# Mutating a minibinder against a blue copper domain

A loop histidine, next to an alanine, is the landmark of this site on a bacterial blue (type 1) copper domain-containing protein. The binder has 67 residues and two helices. All structures and binding outcomes here are computed, and none is measured.

Target: MKNLFILTISVLLITSCAKSDNDDDDSYSSSTSGNNSDSSNISDNATTFTVTVSYGKYYLDGVSTKSIKLKKGNTYYFDLSHSSTNTHPFFISTSSSGGNYNDEYTSGITNSRETTGTLTFVIPSNLSSNLYYNCGAHSGMGGLITIE

Starting binder: QNLLEILFSAFSSFIKSFRKYVRKMEKEAAKKGKKDSKEVKILQKILKILFNLHLIFEIIYEELQAQ

Here is the predicted structure of the unmutated complex.
């Protein structure tokens, strides 16, 4: 019964993984995150972040919990097409907490709380406070957005 | 490995479908002035449990792939 053995092995591997031998886990080099498209989109109105999830954390362009700086008046895109985001509804918040939508920020935003597609954020020119990107399903999952 | 990947993918697909249903129910309740949020709250609670179970599986799956 291969299925029974797979279930048993999964339980045992949880125990052995508690002893993580070599934890420079940044070996997931999402080497494509710094791809050429960034340099070709210098006009500042079209910056796209590729969003992925690993170990319950967001990665933007392969950088874990990346702190990003967004310019007032510009338009930014968060690409949620990767399957790892399928259970992590992505939204912008006024607090870092996540796990619910109590602090959701919606001004200039299209497709908030989606797990696929693209979230579009047109930064209001009068916005001066920091924001956060968060998962609506899981508390503490997100990162800092500095508005400049 | 294939079976675990299939089960994980099926679980993710189920959660997406269930969430779509919950969002539909939330919208319908809001249109009706919905106060009977009792049924919607139960669905939201179930969805939260499913999200948390899936996160645990997601982490376990990633640990197994790192072996």
């Amino acid at each position: 019964m291969k299925n029974l053995f797979i279930l048993t092995i999964s339980v045992l591997l949880i125990t052995s993984c508690a002893k993580s031998d070599n934890d420079d886990d940044d070996s997931y080099s999402s080497s494509t995150s710094g791809n050429n498209s960034d340099s070709s989109n210098i006009s500042d109105n079209a910056t796209t972040f590729t969003v992925t999830v690993s170990y319950g954390k967001y990665y933007l362009d392969g950088v874990s919990t990346k702190s990003i700086k967004l310019k007032k008046g510009n338009t930014y895109y968060f690409d949620l097409s990767h399957s790892s985001t399928n259970t992590h509804p992505f939204f912008i918040s006024t607090s870092s907490s996540g796990g619910n939508y109590n602090d959701e920020y919606t001004s200039g935003i299209t497709n908030s709380r989606e797990t696929t597609g693209t979230l579009t954020f047109v930064i209001p020119s009068n916005l001066s406070s920091n924001l956060y990107y968060n998962c609506g399903a899981h508390s503490g999952m997100g990162g800092l957005i500095t508005i400049e | 490995q294939n079976l675990l990947e299939i089960l994980f993918s099926a679980f993710s697909s189920f959660i997406k479908s269930f969430r779509k249903y919950v969002r539909k129910m939330e919208k319908e309740a809001a249109k009706k002035g919905k106060k009977d949020s009792k049924e919607v709250k139960i669905l939201q609670k179930i969805l939260k449990i499913l999200f948390n179970l899936h996160l645990i599986f997601e982490i376990i799956y990633e640990e197994l792939q790192a072996q």

Each round mutates the template, the best design so far. Residues belong to the binder unless marked as the target's.

## Round 1: p.Phe51Lys + p.Leu64Ile

Problem: Phe51, on helix 2, packs against target Thr87, Pro89, Ala137 and His138. Leu64 has no steady contact. Is predicted affinity gained or lost?

Solution: Much is likely lost, and no reliable pose emerges. Lysine may bring an unwelcome charge to the patch the ring covered.

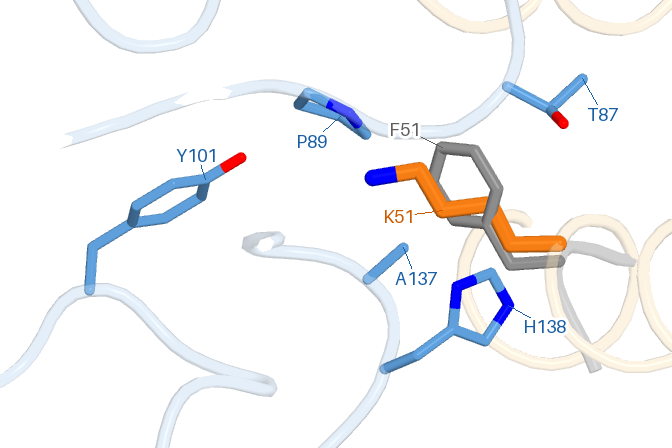
p.Phe51Lys on the template's pose near target Thr87, Pro89, Ala137 and His138, with the old side chain gray, the new orange and the target blue. Only one of the repeated predictions is pictured each time, with dashes for its possible hydrogen bonds; some don't hold up in repeat predictions, and the text doesn't count them.

## Round 2: p.Arg19Gln + p.Glu62Arg

Problem: Arg19, on helix 1, touches target Pro89 and hydrogen-bonds to target Arg113's backbone. Glu62, on helix 2, bonds to target Ser54 and Tyr55. Is the pair predicted to be affinity-enhancing, reducing or neutral?

Solution: Strongly reducing, by prediction, with no trustworthy pose. Either shortening residue 19 or putting a long cation at 62 could be responsible.

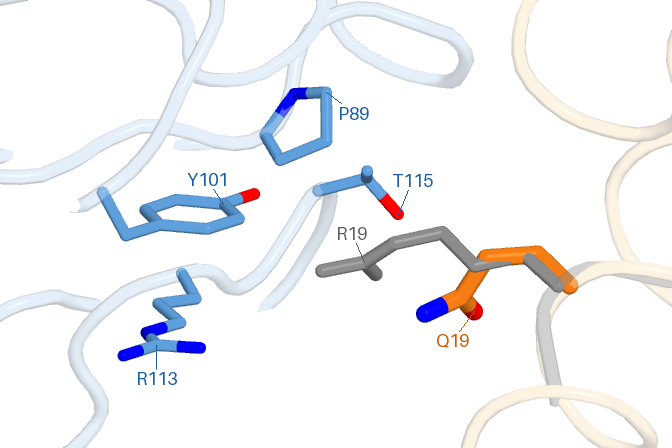
p.Arg19Gln on the template's pose near target Pro89, Tyr101, Arg113 and Thr115.

## Round 3: p.Arg23Lys + p.Glu62Phe

Problem: Arg23, on helix 1, forms a salt bridge with target Glu114, while Glu62 bonds to target Ser54 and Tyr55. Do these mutations help, hurt or neither?

Solution: They are predicted to hurt badly, leaving the pose uncertain. Lysine keeps the charge, so suspicion falls more on phenylalanine, which lacks glutamate's polar tip.

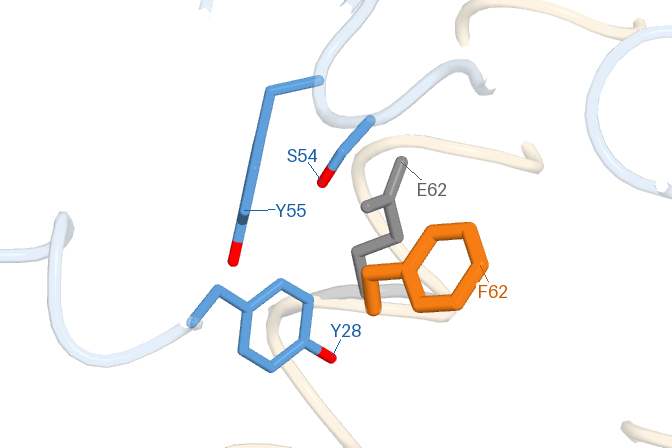
p.Glu62Phe on the template's pose near target Ser54 and Tyr55.

## Round 4: p.Leu3Met + p.Gln67Glu

Problem: Leu3 and Gln67, at opposite ends of the chain, have no steady target contact. Where does the variant land relative to the template?

Solution: Below it, as modelled. The pose shifts, but neither replacement engages the target, so contacts leave the loss unexplained.

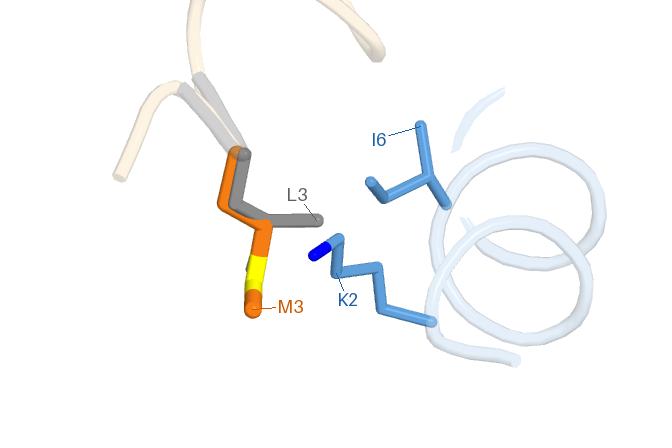
p.Leu3Met near target Lys2 and Ile6, with the old binder on the new pose.

## Round 5: p.Lys48His + p.Ala66Gly

Problem: Lys48, on helix 2, bonds to target Gly99's backbone, and Ala66 grazes target Tyr55. Does predicted affinity rise or fall?

Solution: It likely falls. His48 only brushes target Ala137, Gly66 loses touch, and Glu62 drops a backbone bond to target Tyr55. Glycine may loosen the helix end.

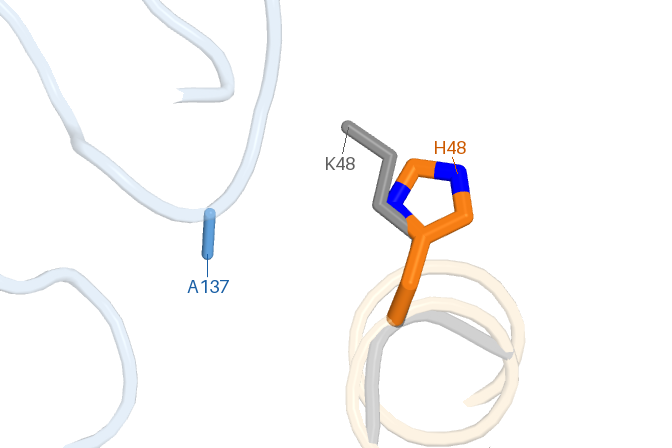
p.Lys48His near target Ala137, with the old binder on the new pose.

## Round 6: p.Arg19Glu + p.Leu64Lys

Problem: Arg19 reaches target Pro89 and Arg113, whereas Leu64 has no steady partner. How would you categorise the predicted effect?

Solution: Affinity-reducing, in the model. Glu19 merely skims target Pro89 and Tyr101. Glu58 gains a bond to target Thr87, but Arg23's salt bridge and some Phe51 packing vanish. Glutamate probably cannot replace arginine's reach or hydrogen-bond donation.

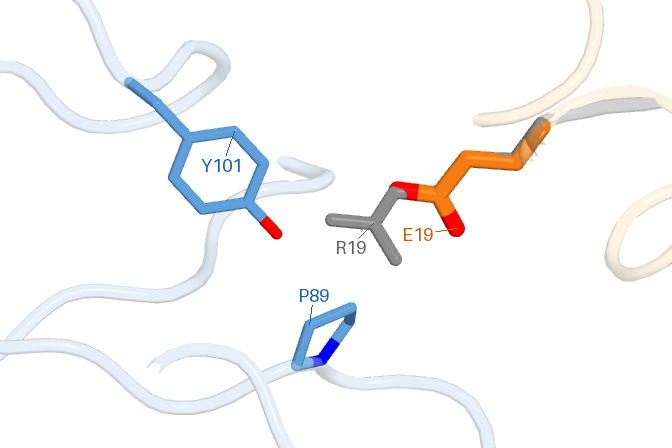
p.Arg19Glu near target Pro89 and Tyr101, with the old binder on the new pose.

## Round 7: p.Arg23Lys + p.Phe51Leu

Problem: Arg23 pairs with target Glu114, and Phe51 covers the patch beside target His138. Helpful, harmful or neutral?

Solution: Predicted to be harmful. Lys23 retains the salt bridge, while Leu51 keeps target Thr87 and Ala137 but stops packing against Pro89 and His138. Reduced coverage may contribute.

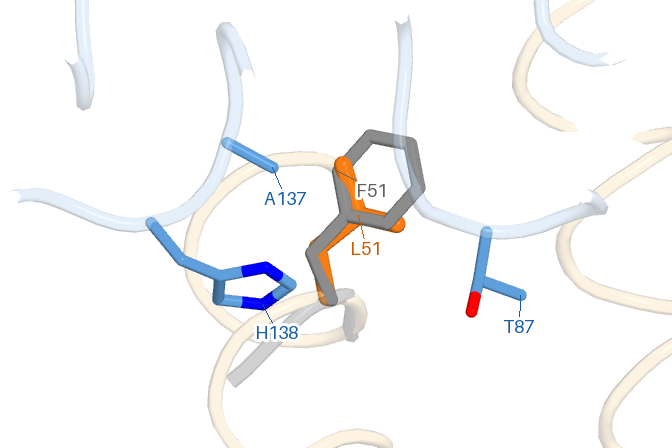
p.Phe51Leu near target Thr87, Ala137 and His138, with the old binder on the new pose.

## Round 8: p.Phe51Gln + p.Glu62Gln

Problem: Phe51 lies against target Pro89 and His138, and Glu62 against target Ser54 and Tyr55. Where does this variant land?

Solution: About on par, by prediction. Gln51 packs only on target Ala137, keeping its backbone bond to target His138. Gln62 holds target Tyr55 but releases Ser54. Glutamine's glutamate-like length may suit position 62, though the tolerance at 51 is unexplained.

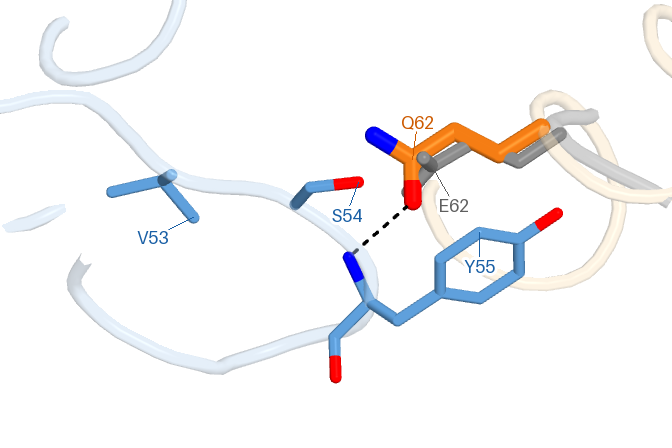
p.Glu62Gln near target Val53, Ser54 and Tyr55, with the old binder on the new pose.

## Round 9: p.Leu55Ala + p.Glu62Asp

Problem: Leu55, on helix 2, rests on target His138, and Glu62 bonds to target Ser54 and Tyr55. Should predicted affinity grow or shrink?

Solution: It is expected to shrink sharply. Ala55 still touches target His138, and Asp62 loses the bond to target Ser54. Gln62 lost that too, so shorter side chains seem the likelier cause.

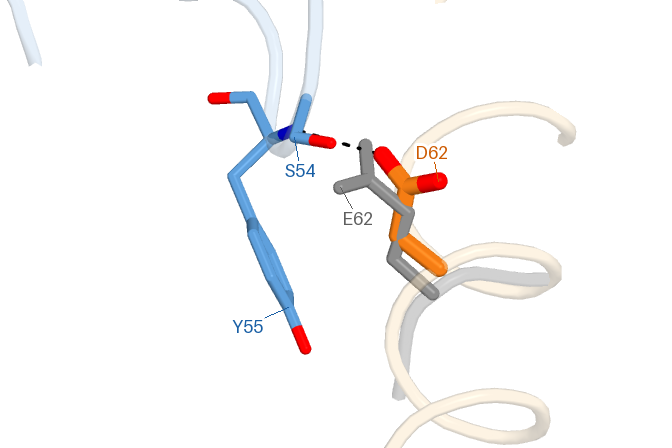
p.Glu62Asp near target Ser54 and Tyr55, with the old binder on the new pose.

## Round 10: p.Ser17Asp + p.Ile60Lys

Problem: Neither Ser17, on helix 1, nor Ile60, on helix 2, steadily touches the target. Is the predicted effect enhancing, reducing or neutral?

Solution: Modelled as affinity-enhancing, and both mutations enter the template. Neither makes a steady contact, and His54 loses its bond to target Thr87 as the pose shifts, so the interface offers no explanation.

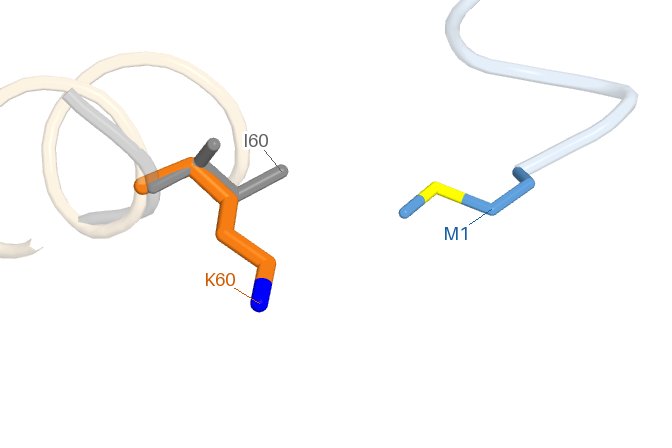
p.Ile60Lys near target Met1, with the old binder on the new pose.

## Round 11: p.Ile46Arg + p.Leu55Phe

Problem: Ile46, on helix 2, has no steady partner, while Leu55 packs on target His138. Does this help or hurt?

Solution: It is predicted to hurt. Phe55 adds contacts with target Gly56, His88 and Met141, but Phe51 stops packing on target His138, and Lys48 and Glu62 each lose a bond. The ring may crowd its neighbours.

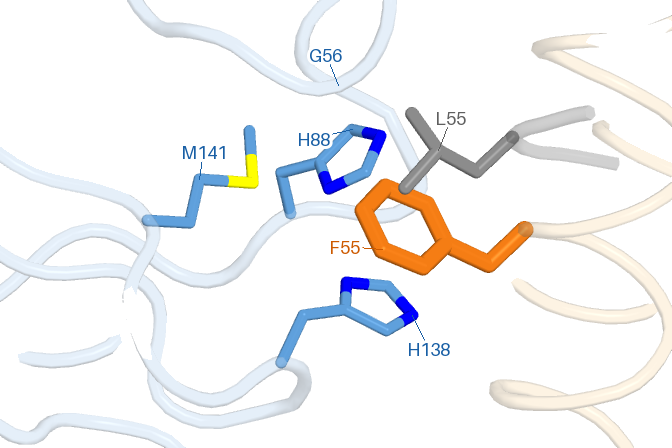
p.Leu55Phe near target Gly56, His88, His138 and Met141.

## Round 12: p.His54Asn + p.Leu55Phe

Problem: His54 and Leu55 rest on target Thr87 and His138, respectively. Does the variant land above or below the template?

Solution: Far below, as computed. Asn54 bonds to target Thr87, and Phe55 spreads onto target Gly56 and His88. Phe51 again loses its packing on target His138, consistent with crowding.

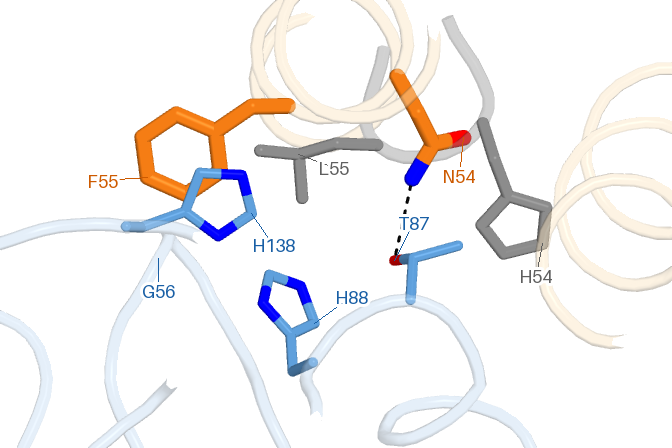
p.Leu55Phe and p.His54Asn near target Gly56, Thr87, His88 and His138.

## Round 13: p.Ala10Leu + p.Arg23Ala

Problem: Ala10, on helix 1, has no steady contact, and Arg23 pairs with target Glu114. Is a gain or loss of affinity expected?

Solution: A large predicted loss. Neither new residue engages the target, and Lys48 releases target Gly99. The missing salt bridge is the likeliest cause.

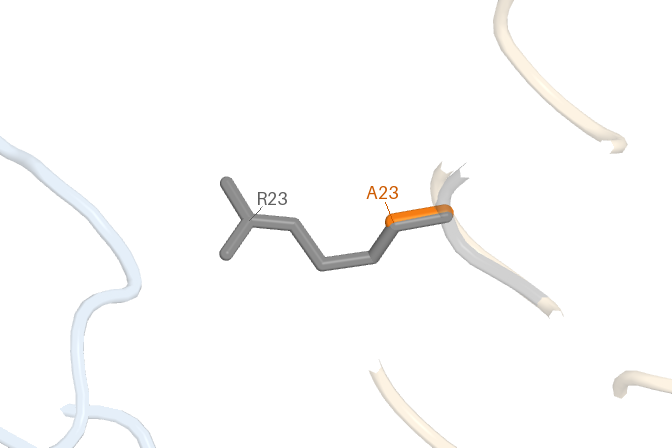
p.Arg23Ala, with the old binder on the new pose and no target residue close enough to draw.

## Round 14: p.Phe51Tyr + p.Glu62Asn

Problem: Phe51 spans target Thr87, Pro89, Ala137 and His138, while Glu62 grips target Ser54 and Tyr55. Which category does the prediction fall in?

Solution: It is computed to be strongly affinity-reducing. Tyr51 preserves phenylalanine's contacts, and Asn62 loses the bond to target Ser54. As with aspartate, short reach is plausible, though tyrosine's hydroxyl could also cost something.

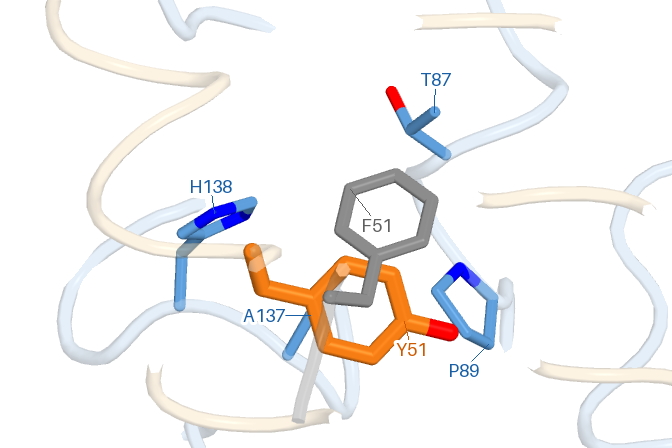
p.Phe51Tyr near target Thr87, Pro89, Ala137 and His138.

## Round 15: p.Ile49Val + p.Glu58Ala

Problem: On helix 2, Ile49 makes no steady contact, while Glu58 packs against and hydrogen-bonds to target His88. Helps, hurts or neutral?

Solution: It hurts greatly, according to the prediction. Neither replacement holds the target. Alanine cannot accept histidine's hydrogen bond, which probably matters more than trimming Ile49.

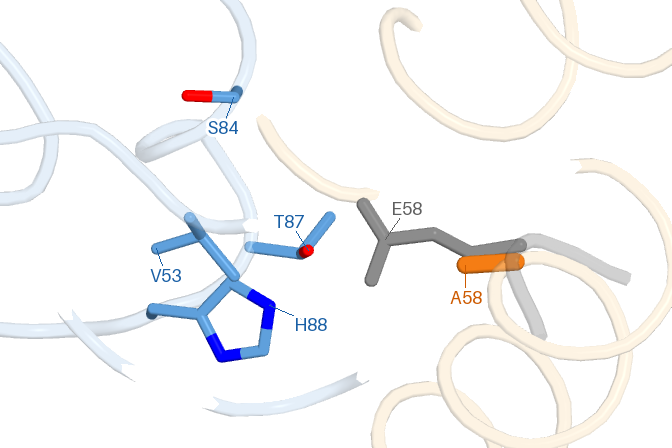
p.Glu58Ala near target Val53, Ser84, Thr87 and His88.

## Round 16: p.Ser12Gly + p.Lys48Arg

Problem: Ser12, on helix 1, grazes target Thr87. Lys48 now bonds to the backbones of target Gly99 and Ala137. Where does the variant stand?

Solution: Below the template, in the model. Gly12 still grazes target Thr87, but Arg48 loses both bonds. Arginine's broader tip may fit poorly, or glycine may weaken the helix.

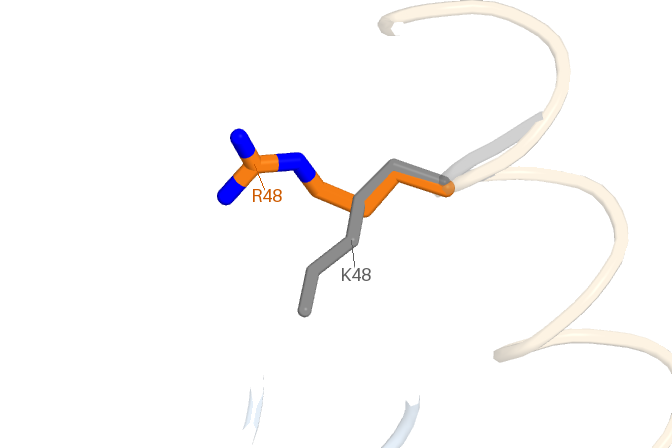
p.Lys48Arg, with the old binder on the new pose and no target residue close enough to draw.

## Round 17: p.Ser13Asn + p.Arg19Tyr

Problem: Ser13, on helix 1, has no steady partner, and Arg19 meets target Pro89 and Arg113's backbone. Is predicted affinity gained or lost?

Solution: Likely gained, and both mutations are kept. Tyr19 preserves arginine's contacts, adding packing on target Thr115 and a bond to target Tyr101. Asn13 brushes target Asn86. Arg23 gains a bond to target Arg113's backbone and His54 regains its bond to target Thr87, although Lys48 releases target Gly99. Tyrosine's ring and hydroxyl plausibly suit this mixed surface, but the mutations are never tested separately.

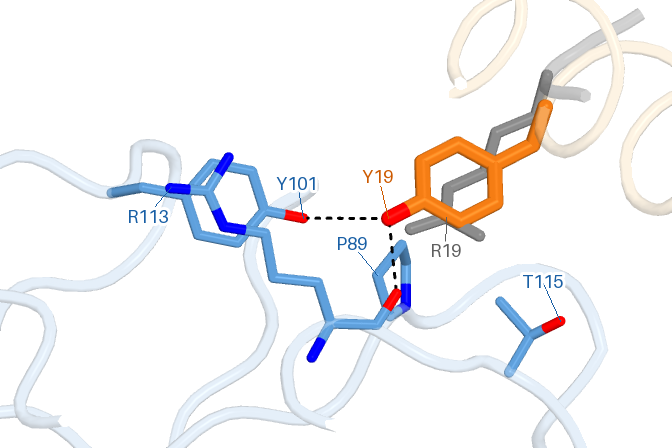
p.Arg19Tyr near target Pro89, Tyr101, Arg113 and Thr115.

## The final design

The best design carries p.Ser13Asn + p.Ser17Asp + p.Arg19Tyr + p.Ile60Lys. It is predicted to bind far better than the start, with a confidently modelled interface.

Final binder: QNLLEILFSAFSNFIKDFYKYVRKMEKEAAKKGKKDSKEVKILQKILKILFNLHLIFEIKYEELQAQ

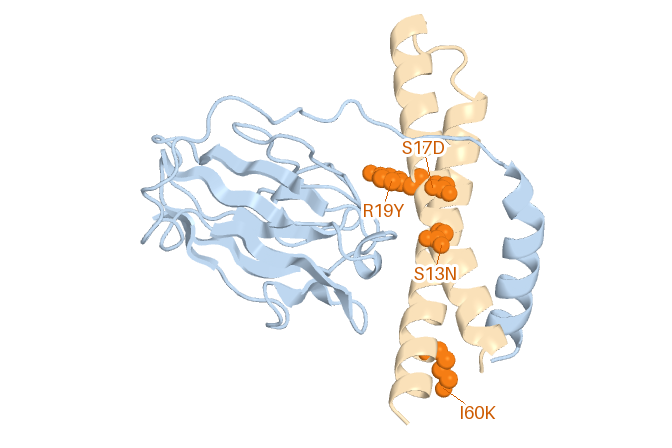
The final complex, with the target pale blue, the binder pale orange and changed side chains as orange spheres.

## What this target wants

Because mutations come in pairs, single-position preferences are inferences. On helix 1, the predictions favor tyrosine at 19, between target Pro89, Tyr101, Arg113 and Thr115, and arginine at 23, facing target Glu114. Ile15 and Lys16 add packing on target Thr87 and Asn86.

On helix 2, they favor phenylalanine at 51 and medium-sized leucine at 55 against target His138, histidine at 54 on target Thr87, and glutamate at 58 for target His88. Ile59 and Glu62 hold target Tyr55. Glutamines at 51 and 62 are tolerated together.

The predictions disfavor short, bulky or positive replacements at 62, lysine at 51, alanine or phenylalanine at 55, glutamine or glutamate at 19, and alanine in place of Arg23 or Glu58.